# A helical minibinder against an HD domain-containing protein

The binder covered two helices of the target and the short loop that joins them, a surface with a hydrophobic middle and charged side chains around the rim. The target was an HD domain-containing protein from the Terrabacteria group, possibly just one domain of it, and the binder was a three-helix design of 63 residues.

Target sequence: MRYPTIEEAEKLLNEAAEMNPGEWVAHNQVAALCANIIAGSCPGMDEKKAYVLGLLHDIGRRFGPGDLKHTLDGYKFMLEMGFEESARICLTHSFPFKDIHSYNGQNDCQAKEAGFLKSYIAAVEYDEYDKLIQLCDLMAYPSGPCAMEKKLVEVVMKKGFSEITIPKWEEYFKIKRFFEEKANCTLDELFK

Starting binder: FLEDEIAKRNPEERKELKKDLKMFLKVAEEELEKKRNSGDGNEKYIKKLEKHIPHLKFLISIM

The two are predicted to dock like this:
Amino acid sequence: MRYPTIEEAEKLLNEAAEMNPGEWVAHNQVAALCANIIAGSCPGMDEKKAYVLGLLHDIGRRFGPGDLKHTLDGYKFMLEMGFEESARICLTHSFPFKDIHSYNGQNDCQAKEAGFLKSYIAAVEYDEYDKLIQLCDLMAYPSGPCAMEKKLVEVVMKKGFSEITIPKWEEYFKIKRFFEEKANCTLDELFK
Amino acid sequence: FLEDEIAKRNPEERKELKKDLKMFLKVAEEELEKKRNSGDGNEKYIKKLEKHIPHLKFLISIM
Repeated sequence: MRYPTIEEAEKLLNEAAEMNPGEWVAHNQVAALCANIIAGSCPGMDEKKAYVLGLLHDIGRRFGPGDLKHTLDGYKFMLEMGFEESARICLTHSFPFKDIHSYNGQNDCQAKEAGFLKSYIAAVEYDEYDKLIQLCDLMAYPSGPCAMEKKLVEVVMKKGFSEITIPKWEEYFKIKRFFEEKANCTLDELFK
Repeated sequence: FLEDEIAKRNPEERKELKKDLKMFLKVAEEELEKKRNSGDGNEKYIKKLEKHIPHLKFLISIM
């Protein structure tokens, strides 16, 4: 429908892993696990949908090494397959703060592509699945789930502070509080 | 940049941000101790933690 079945999503990820092997595959599998666990504790959320959206959020990496461009590649790929919600997540998962310069990496896109992405994230209104995958992307080490705060420290120590650091942190903390309130427990409790 | 970003917040927003920064500082201090004790040869990361932790403490102190 608007996103793959679990079986379709796992097939797509396995094919992508053959085309571009790397730790990103395990990272996506961990993000899917995190999304499933959190959604399963949140009334009104679909844990199977959450799993699939997490599993495929970096699917654009199937086309080879890339930075910001993987978001656009994933969007186009999933949209062509008719998976509109997975396509959306491919773009939105990296932008809890809606500024293209807040991406943690290099802008390897053409100007027209970057303009499209900027317009898209400015116009979109995030739902709970956008927020969920934004959080789970942060928590997902290839080796397993990790506290978002540890990842935030690592990012800052590697990339340094900038004028977008505090606004981006504020969005991540809002997302964490949103899910802890909805699940009526802490993330630490869920991931013991 | 960081002082200017903090100055943009109203008192209620600053209270929330201060709580979040204290948690961030706690995690940074725990990571520094862990890395110093592990012998992993992560000297570059340790130096960055040692540089930035005093800066974070200062920012929290002025909020």

Every structure and every shift in binding described here came from computation, and none was measured. Each candidate was made from the best design up to that point, called the parent, and compared with it.

At the start, the binder's second helix lay across the middle of the site, with F24 against the target's L152, V153 and W169. Its first helix sat by the target's F161 and I166, and its third by M157.

## Contacts around the edge of the site

E31->H likely made the binder much looser than the parent. The binder's E31, in the second helix, had rested against the target's K150, and with histidine there the complex could not be placed reliably. Losing a negative charge beside a lysine is one possibility, as is a poor fit for the ring, but there were no dependable contacts to judge by.

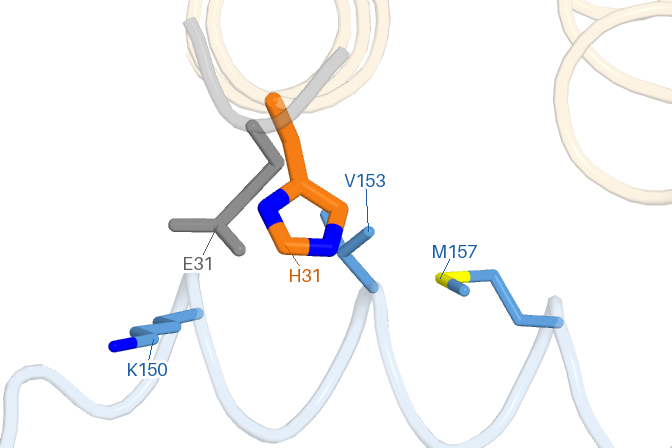
E31->H near the target's K150, V153 and M157, with the old side chain in gray, the new one in orange and target residues in blue. Each close-up shows one of several predicted models, with close polar atoms joined by dashes; the text goes by what most predictions agree on, which may be fewer bonds.

The binder with L17->N was expected to bind far less avidly than the parent. L17, early in the second helix, had touched the target's I166, and the candidate had no trustworthy binding mode. Asparagine is polar and a poor helix former, so it may have cost both a hydrophobic contact and some helix stability.

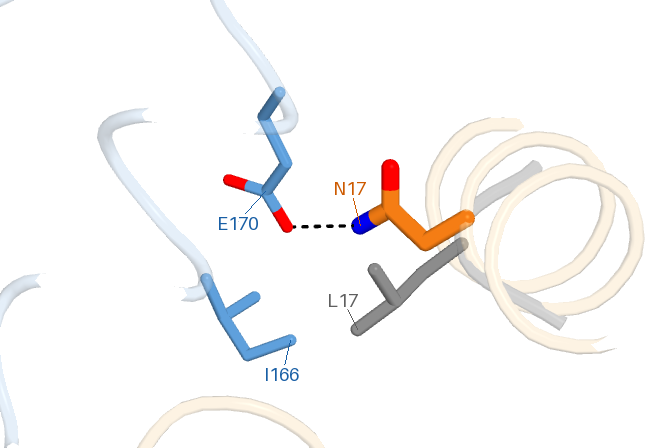
L17->N beside the target's I166 and E170.

With E5->H + K34->W, predicted affinity fell steeply. E5, in the first helix, had lain against the target's E163, I166 and P167, while K34, in the second, had sat close to the like charge of the target's K150. Removing that repulsion might sound helpful, but the modelled complex became uncertain, and neither change could be blamed separately.

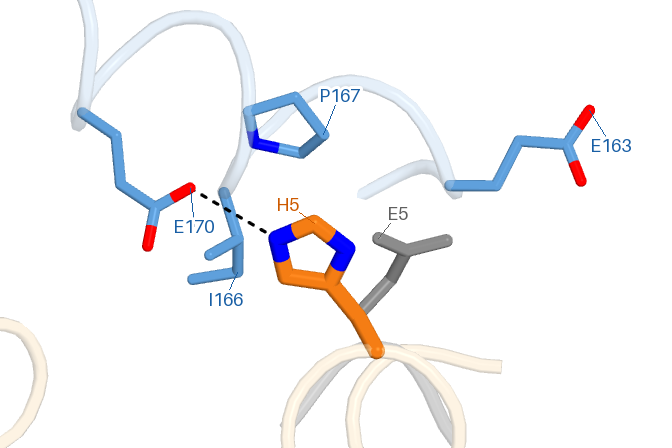
E5->H with the target's E163, I166, P167 and E170.

E5->L alone was predicted to leave the binder less able to bind. Leucine might seem a natural partner for the target's I166 and P167, yet the glutamate's contacts gave way to no well-defined arrangement. This partly polar edge may have suited a charged tip better than a purely greasy one.

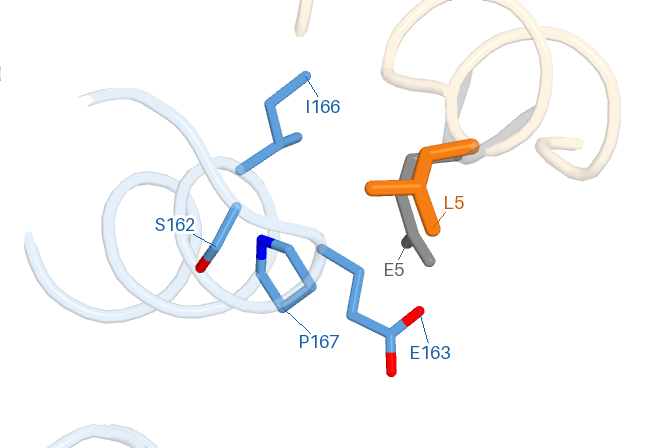
E5->L with the target's S162, E163, I166 and P167.

H52->Y likely gave a looser binder. H52, in the third helix, had leaned on the target's M157 and F161, and the tyrosine version could not be docked with confidence. The larger ring may not have fitted, though that is only an inference. The starting design remained the parent.

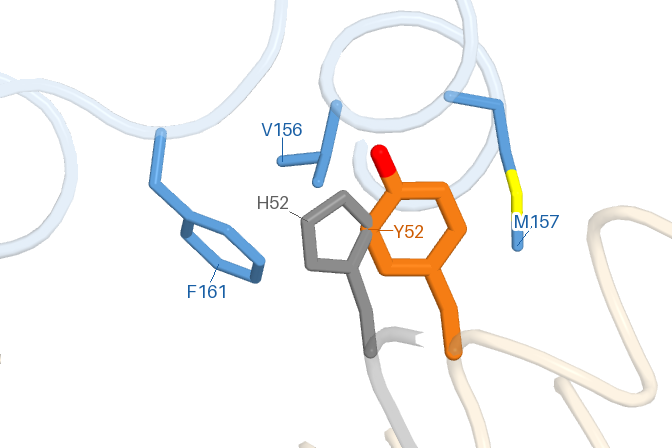
H52->Y near the target's V156, M157 and F161.

## The face around V153 and M157

The binder with E31->V was expected to bind much more avidly than the parent. Where glutamate had touched the target's K150, valine settled on V153. The binder's K35 and Y45 gained contacts with the target's M157 and K158 respectively, and its K48 formed a hydrogen bond to the backbone of K158. In exchange, Y45 left the target's E154 and H52 left M157.

Since valine is uncharged too, loss of charge alone could not explain the earlier histidine result. A small hydrophobic side chain probably let the helices seat more snugly. This candidate became the parent.

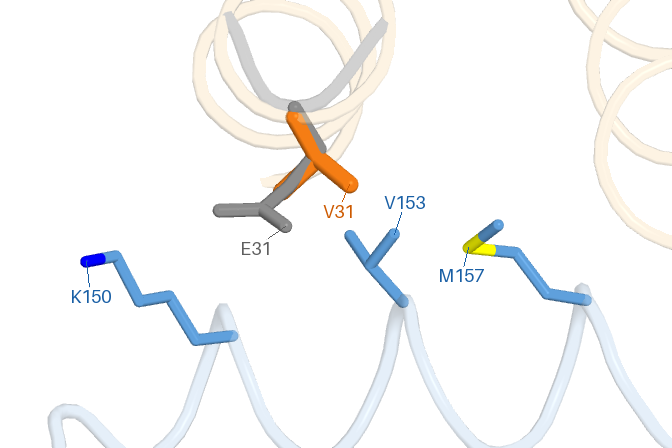
E31->V with the target's K150, V153 and M157.

With V31->F + K35->I, predicted affinity dropped sharply. Phenylalanine reached the target's K150 and M157 as well as V153, but I35 lost the lysine's hold on M157. The hydrogen bond from the binder's K48 disappeared, as did the contact between its L56 and the target's F161. A bulky ring wedging the surfaces apart would fit the histidine result, although the change at 35 could also have been responsible.

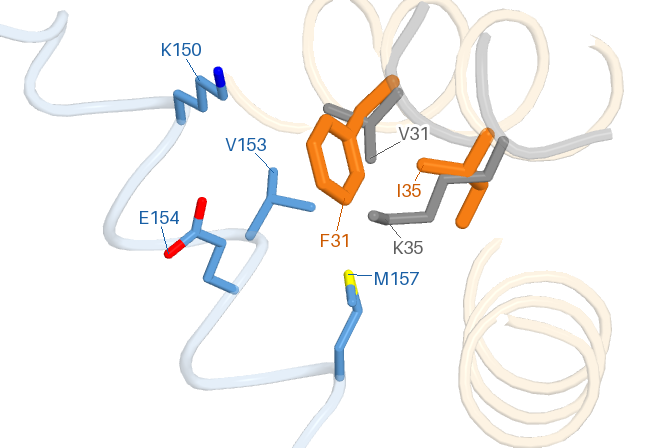
V31->F + K35->I with the target's K150, V153, E154 and M157.

## The target's loop and the binder's N-terminus

L2->I was predicted to leave the binder far less able to bind. In the first helix, L2 had bridged the target's F161 and I166, whereas isoleucine touched only F161. The two side chains are equal in size, but isoleucine branches next to the backbone, which may have suited the local packing or the helix less well.

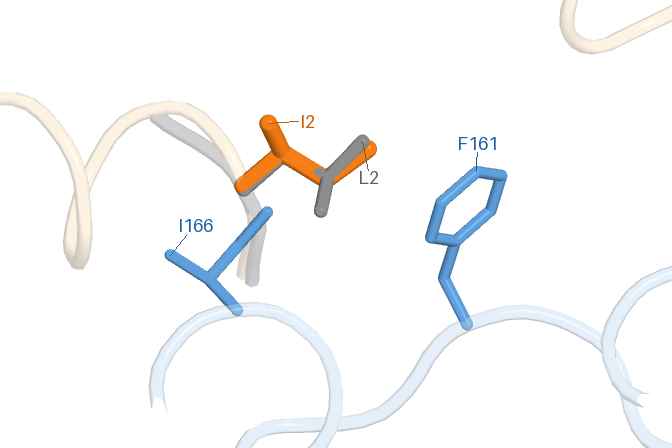
L2->I beside the target's F161 and I166.

F1->S + E13->R likely made the binder tighter. The terminal F1 had touched the target's S162 and E163, and serine made no lasting contact. At the start of the second helix, E13 had had no stable partner, but arginine formed a salt bridge with the target's E170, despite lying near the positive K174. That pairing is a plausible source of the gain, though neither change was tried alone. Both were carried forward.

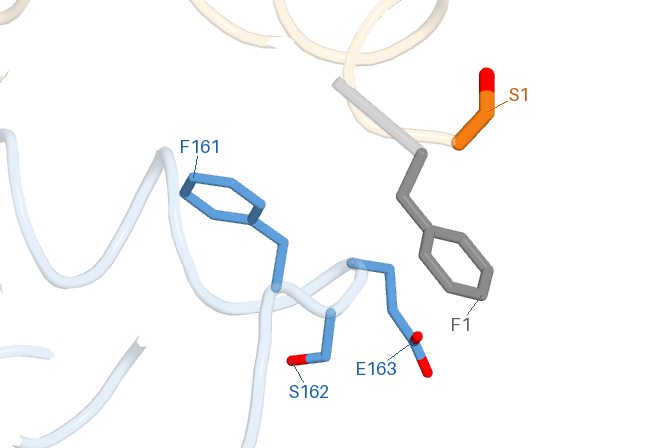
F1->S near the target's F161, S162 and E163.

## The acidic rim at D188 and E170

The binder with M23->Y was expected to bind more avidly than the parent. Tyrosine, in the second helix, kept the methionine's contact with the target's E149 and added a hydrogen bond to D188. The binder's L17 shifted from the target's I166 to F173, and its F24 lost touch with V156. A ring to lie on the surface and a hydroxyl to reach a carboxylate seem to have suited this rim, and Y23 joined the parent.

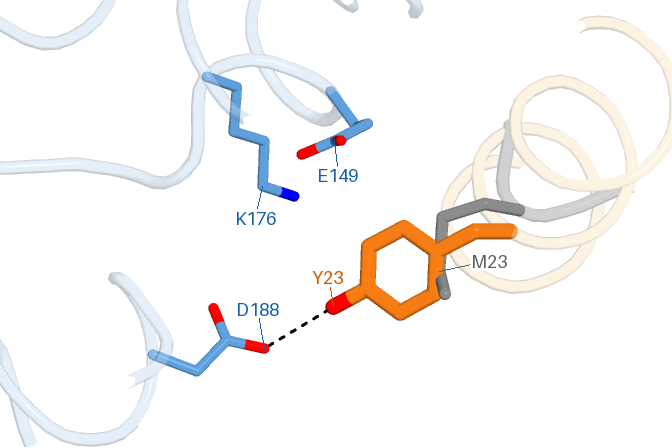
M23->Y with the target's E149, K176 and D188.

With R9->Y, predicted affinity decreased. R9, in the loop after the first helix, had formed a salt bridge with the target's E170, which tyrosine merely grazed. The binder's L17 picked up the target's I166 and E170, and L21 picked up I166, but E5 lost I166 and Y23 lost its hydrogen bond to D188. The added packing apparently did not repay what was given up.

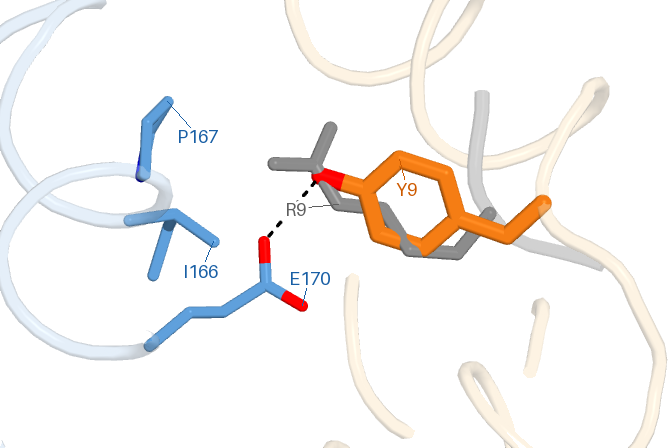
R9->Y near the target's I166, P167 and E170.

## The flanks near F161, I166 and K150

L2->I + M63->A was predicted to leave the binder much less able to bind. This time I2 touched the target's F161, T165 and I166, so a missing I166 contact could not be the whole story for isoleucine. Position 63, at the binder's C-terminus, had no persistent target contact before or after.

Elsewhere, the binder's E5, L17 and F24 gained the target's E163, I166 and E149 respectively, while L17 left F173, V31 left V153 and K35 left M157. The binder may have shifted its seating, but the part each change played was unresolved.

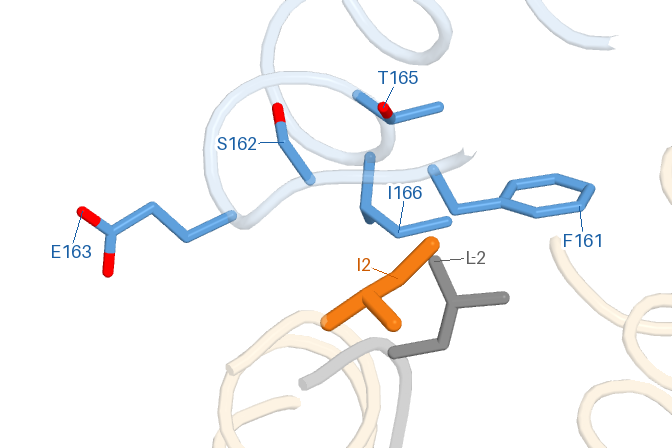
L2->I with the target's F161, S162, E163, T165 and I166.

K34->R likely made the binder neither tighter nor looser, and it was not kept. Arginine left a positive charge next to the target's K150, just as lysine had, so the electrostatics presumably changed little.

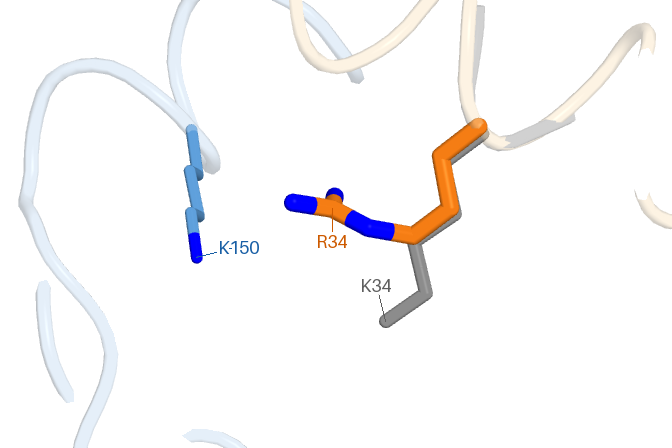
K34->R beside the target's K150.

The binder with L2->I + R9->Y was expected to bind less avidly than the parent. I2 kept the target's F161 and traded I166 for S162 and E163, while Y9 lay on I166 in place of the salt bridge to E170. The surrounding rearrangements matched those of R9->Y alone, including loss of the bond from the binder's Y23 to the target's D188. The contacts did not explain why the setback was milder than in the other I2 candidates.

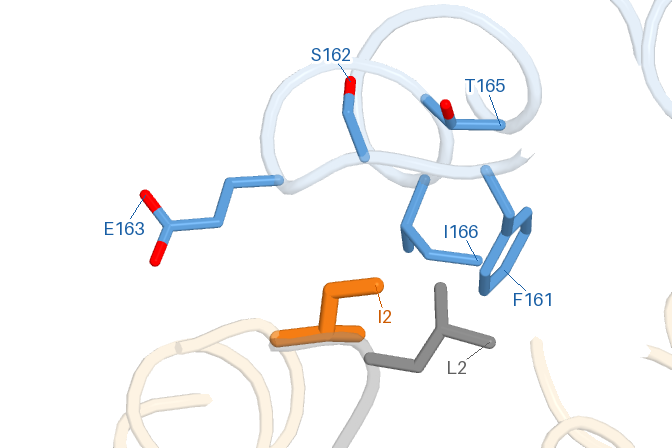
L2->I near the target's F161, S162, E163, T165 and I166.

With R9->Y + H55->Y, predicted affinity fell a long way. The binder adopted a different orientation, with Y9 on the target's V153 and M157, away from the arginine's partner E170. Position 55, in the third helix, had made no regular target contact, but as tyrosine it lay on I166 and W169. Removing a salt bridge while adding aromatic surface may have encouraged this alternative placement.

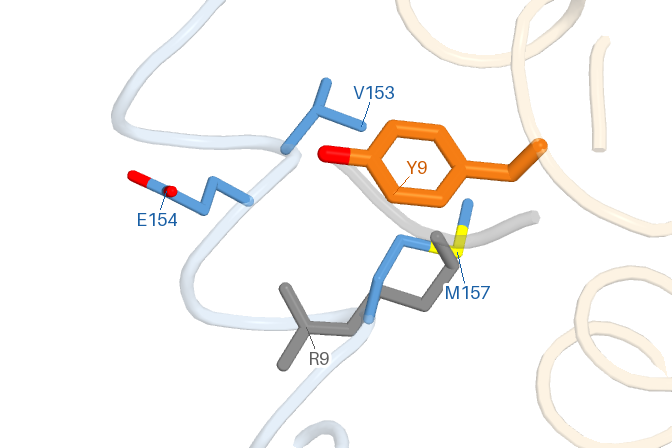
R9->Y with the target's V153, E154 and M157, the old binder overlaid on the new pose.

E5->R was predicted to leave the binder far less able to bind. Glutamate had rested on the target's I166, whereas arginine touched P167 and hydrogen-bonded to the backbone of E163. The binder's L17 gained the target's I166 and E170, and L21 gained I166, but the bond from Y23 to D188 was lost again. The new local bond may have come at the price of a poorer fit across the interface.

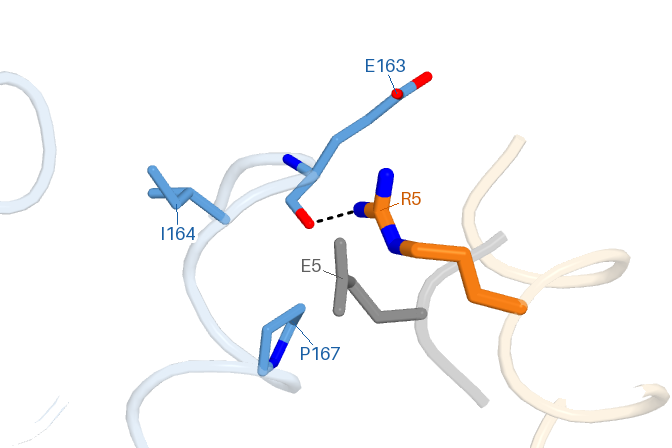
E5->R with the target's E163, I164 and P167, the old binder overlaid on the new pose.

## What this surface wants from a binder

The best design carried F1->S + E13->R + M23->Y + E31->V. It had a confidently modelled interface and was predicted to bind far better than the starting design.

Final binder: SLEDEIAKRNPERRKELKKDLKYFLKVAEEVLEKKRNSGDGNEKYIKKLEKHIPHLKFLISIM

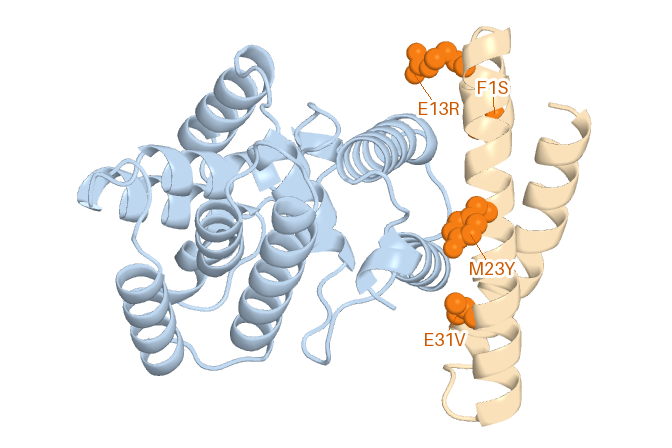
The whole final complex, with the target in pale blue, the binder in pale orange and the side chains that differ from the start as orange spheres.

The predictions favored a closely fitted hydrophobic center. The binder's L17, L21, F24, A28 and V31 covered the target's L152, V153, W169 and F173, while K35, Y45, K48 and L49 gathered around M157. Of these, only 17 and 31 were varied alone, and they favored leucine and a small hydrophobic valine respectively. By the target's F161, the preferred binder residues were leucine at 2 and histidine at 52.

At the rim, the predictions favored specific polar partners: arginine at binder position 9, and probably 13, for the target's E170, and tyrosine at 23 for D188. The binder's D20 paired with the target's R177 but was never varied, and glutamate at 5 fared better than every replacement tried.

The predictions argued against rings at binder position 31, asparagine at 17, isoleucine at 2 and tyrosine at 9 or 52. They also argued against taking a new local contact as progress when it came with the loss of established ones elsewhere, such as the bonds to the target's D188 and the backbone of K158.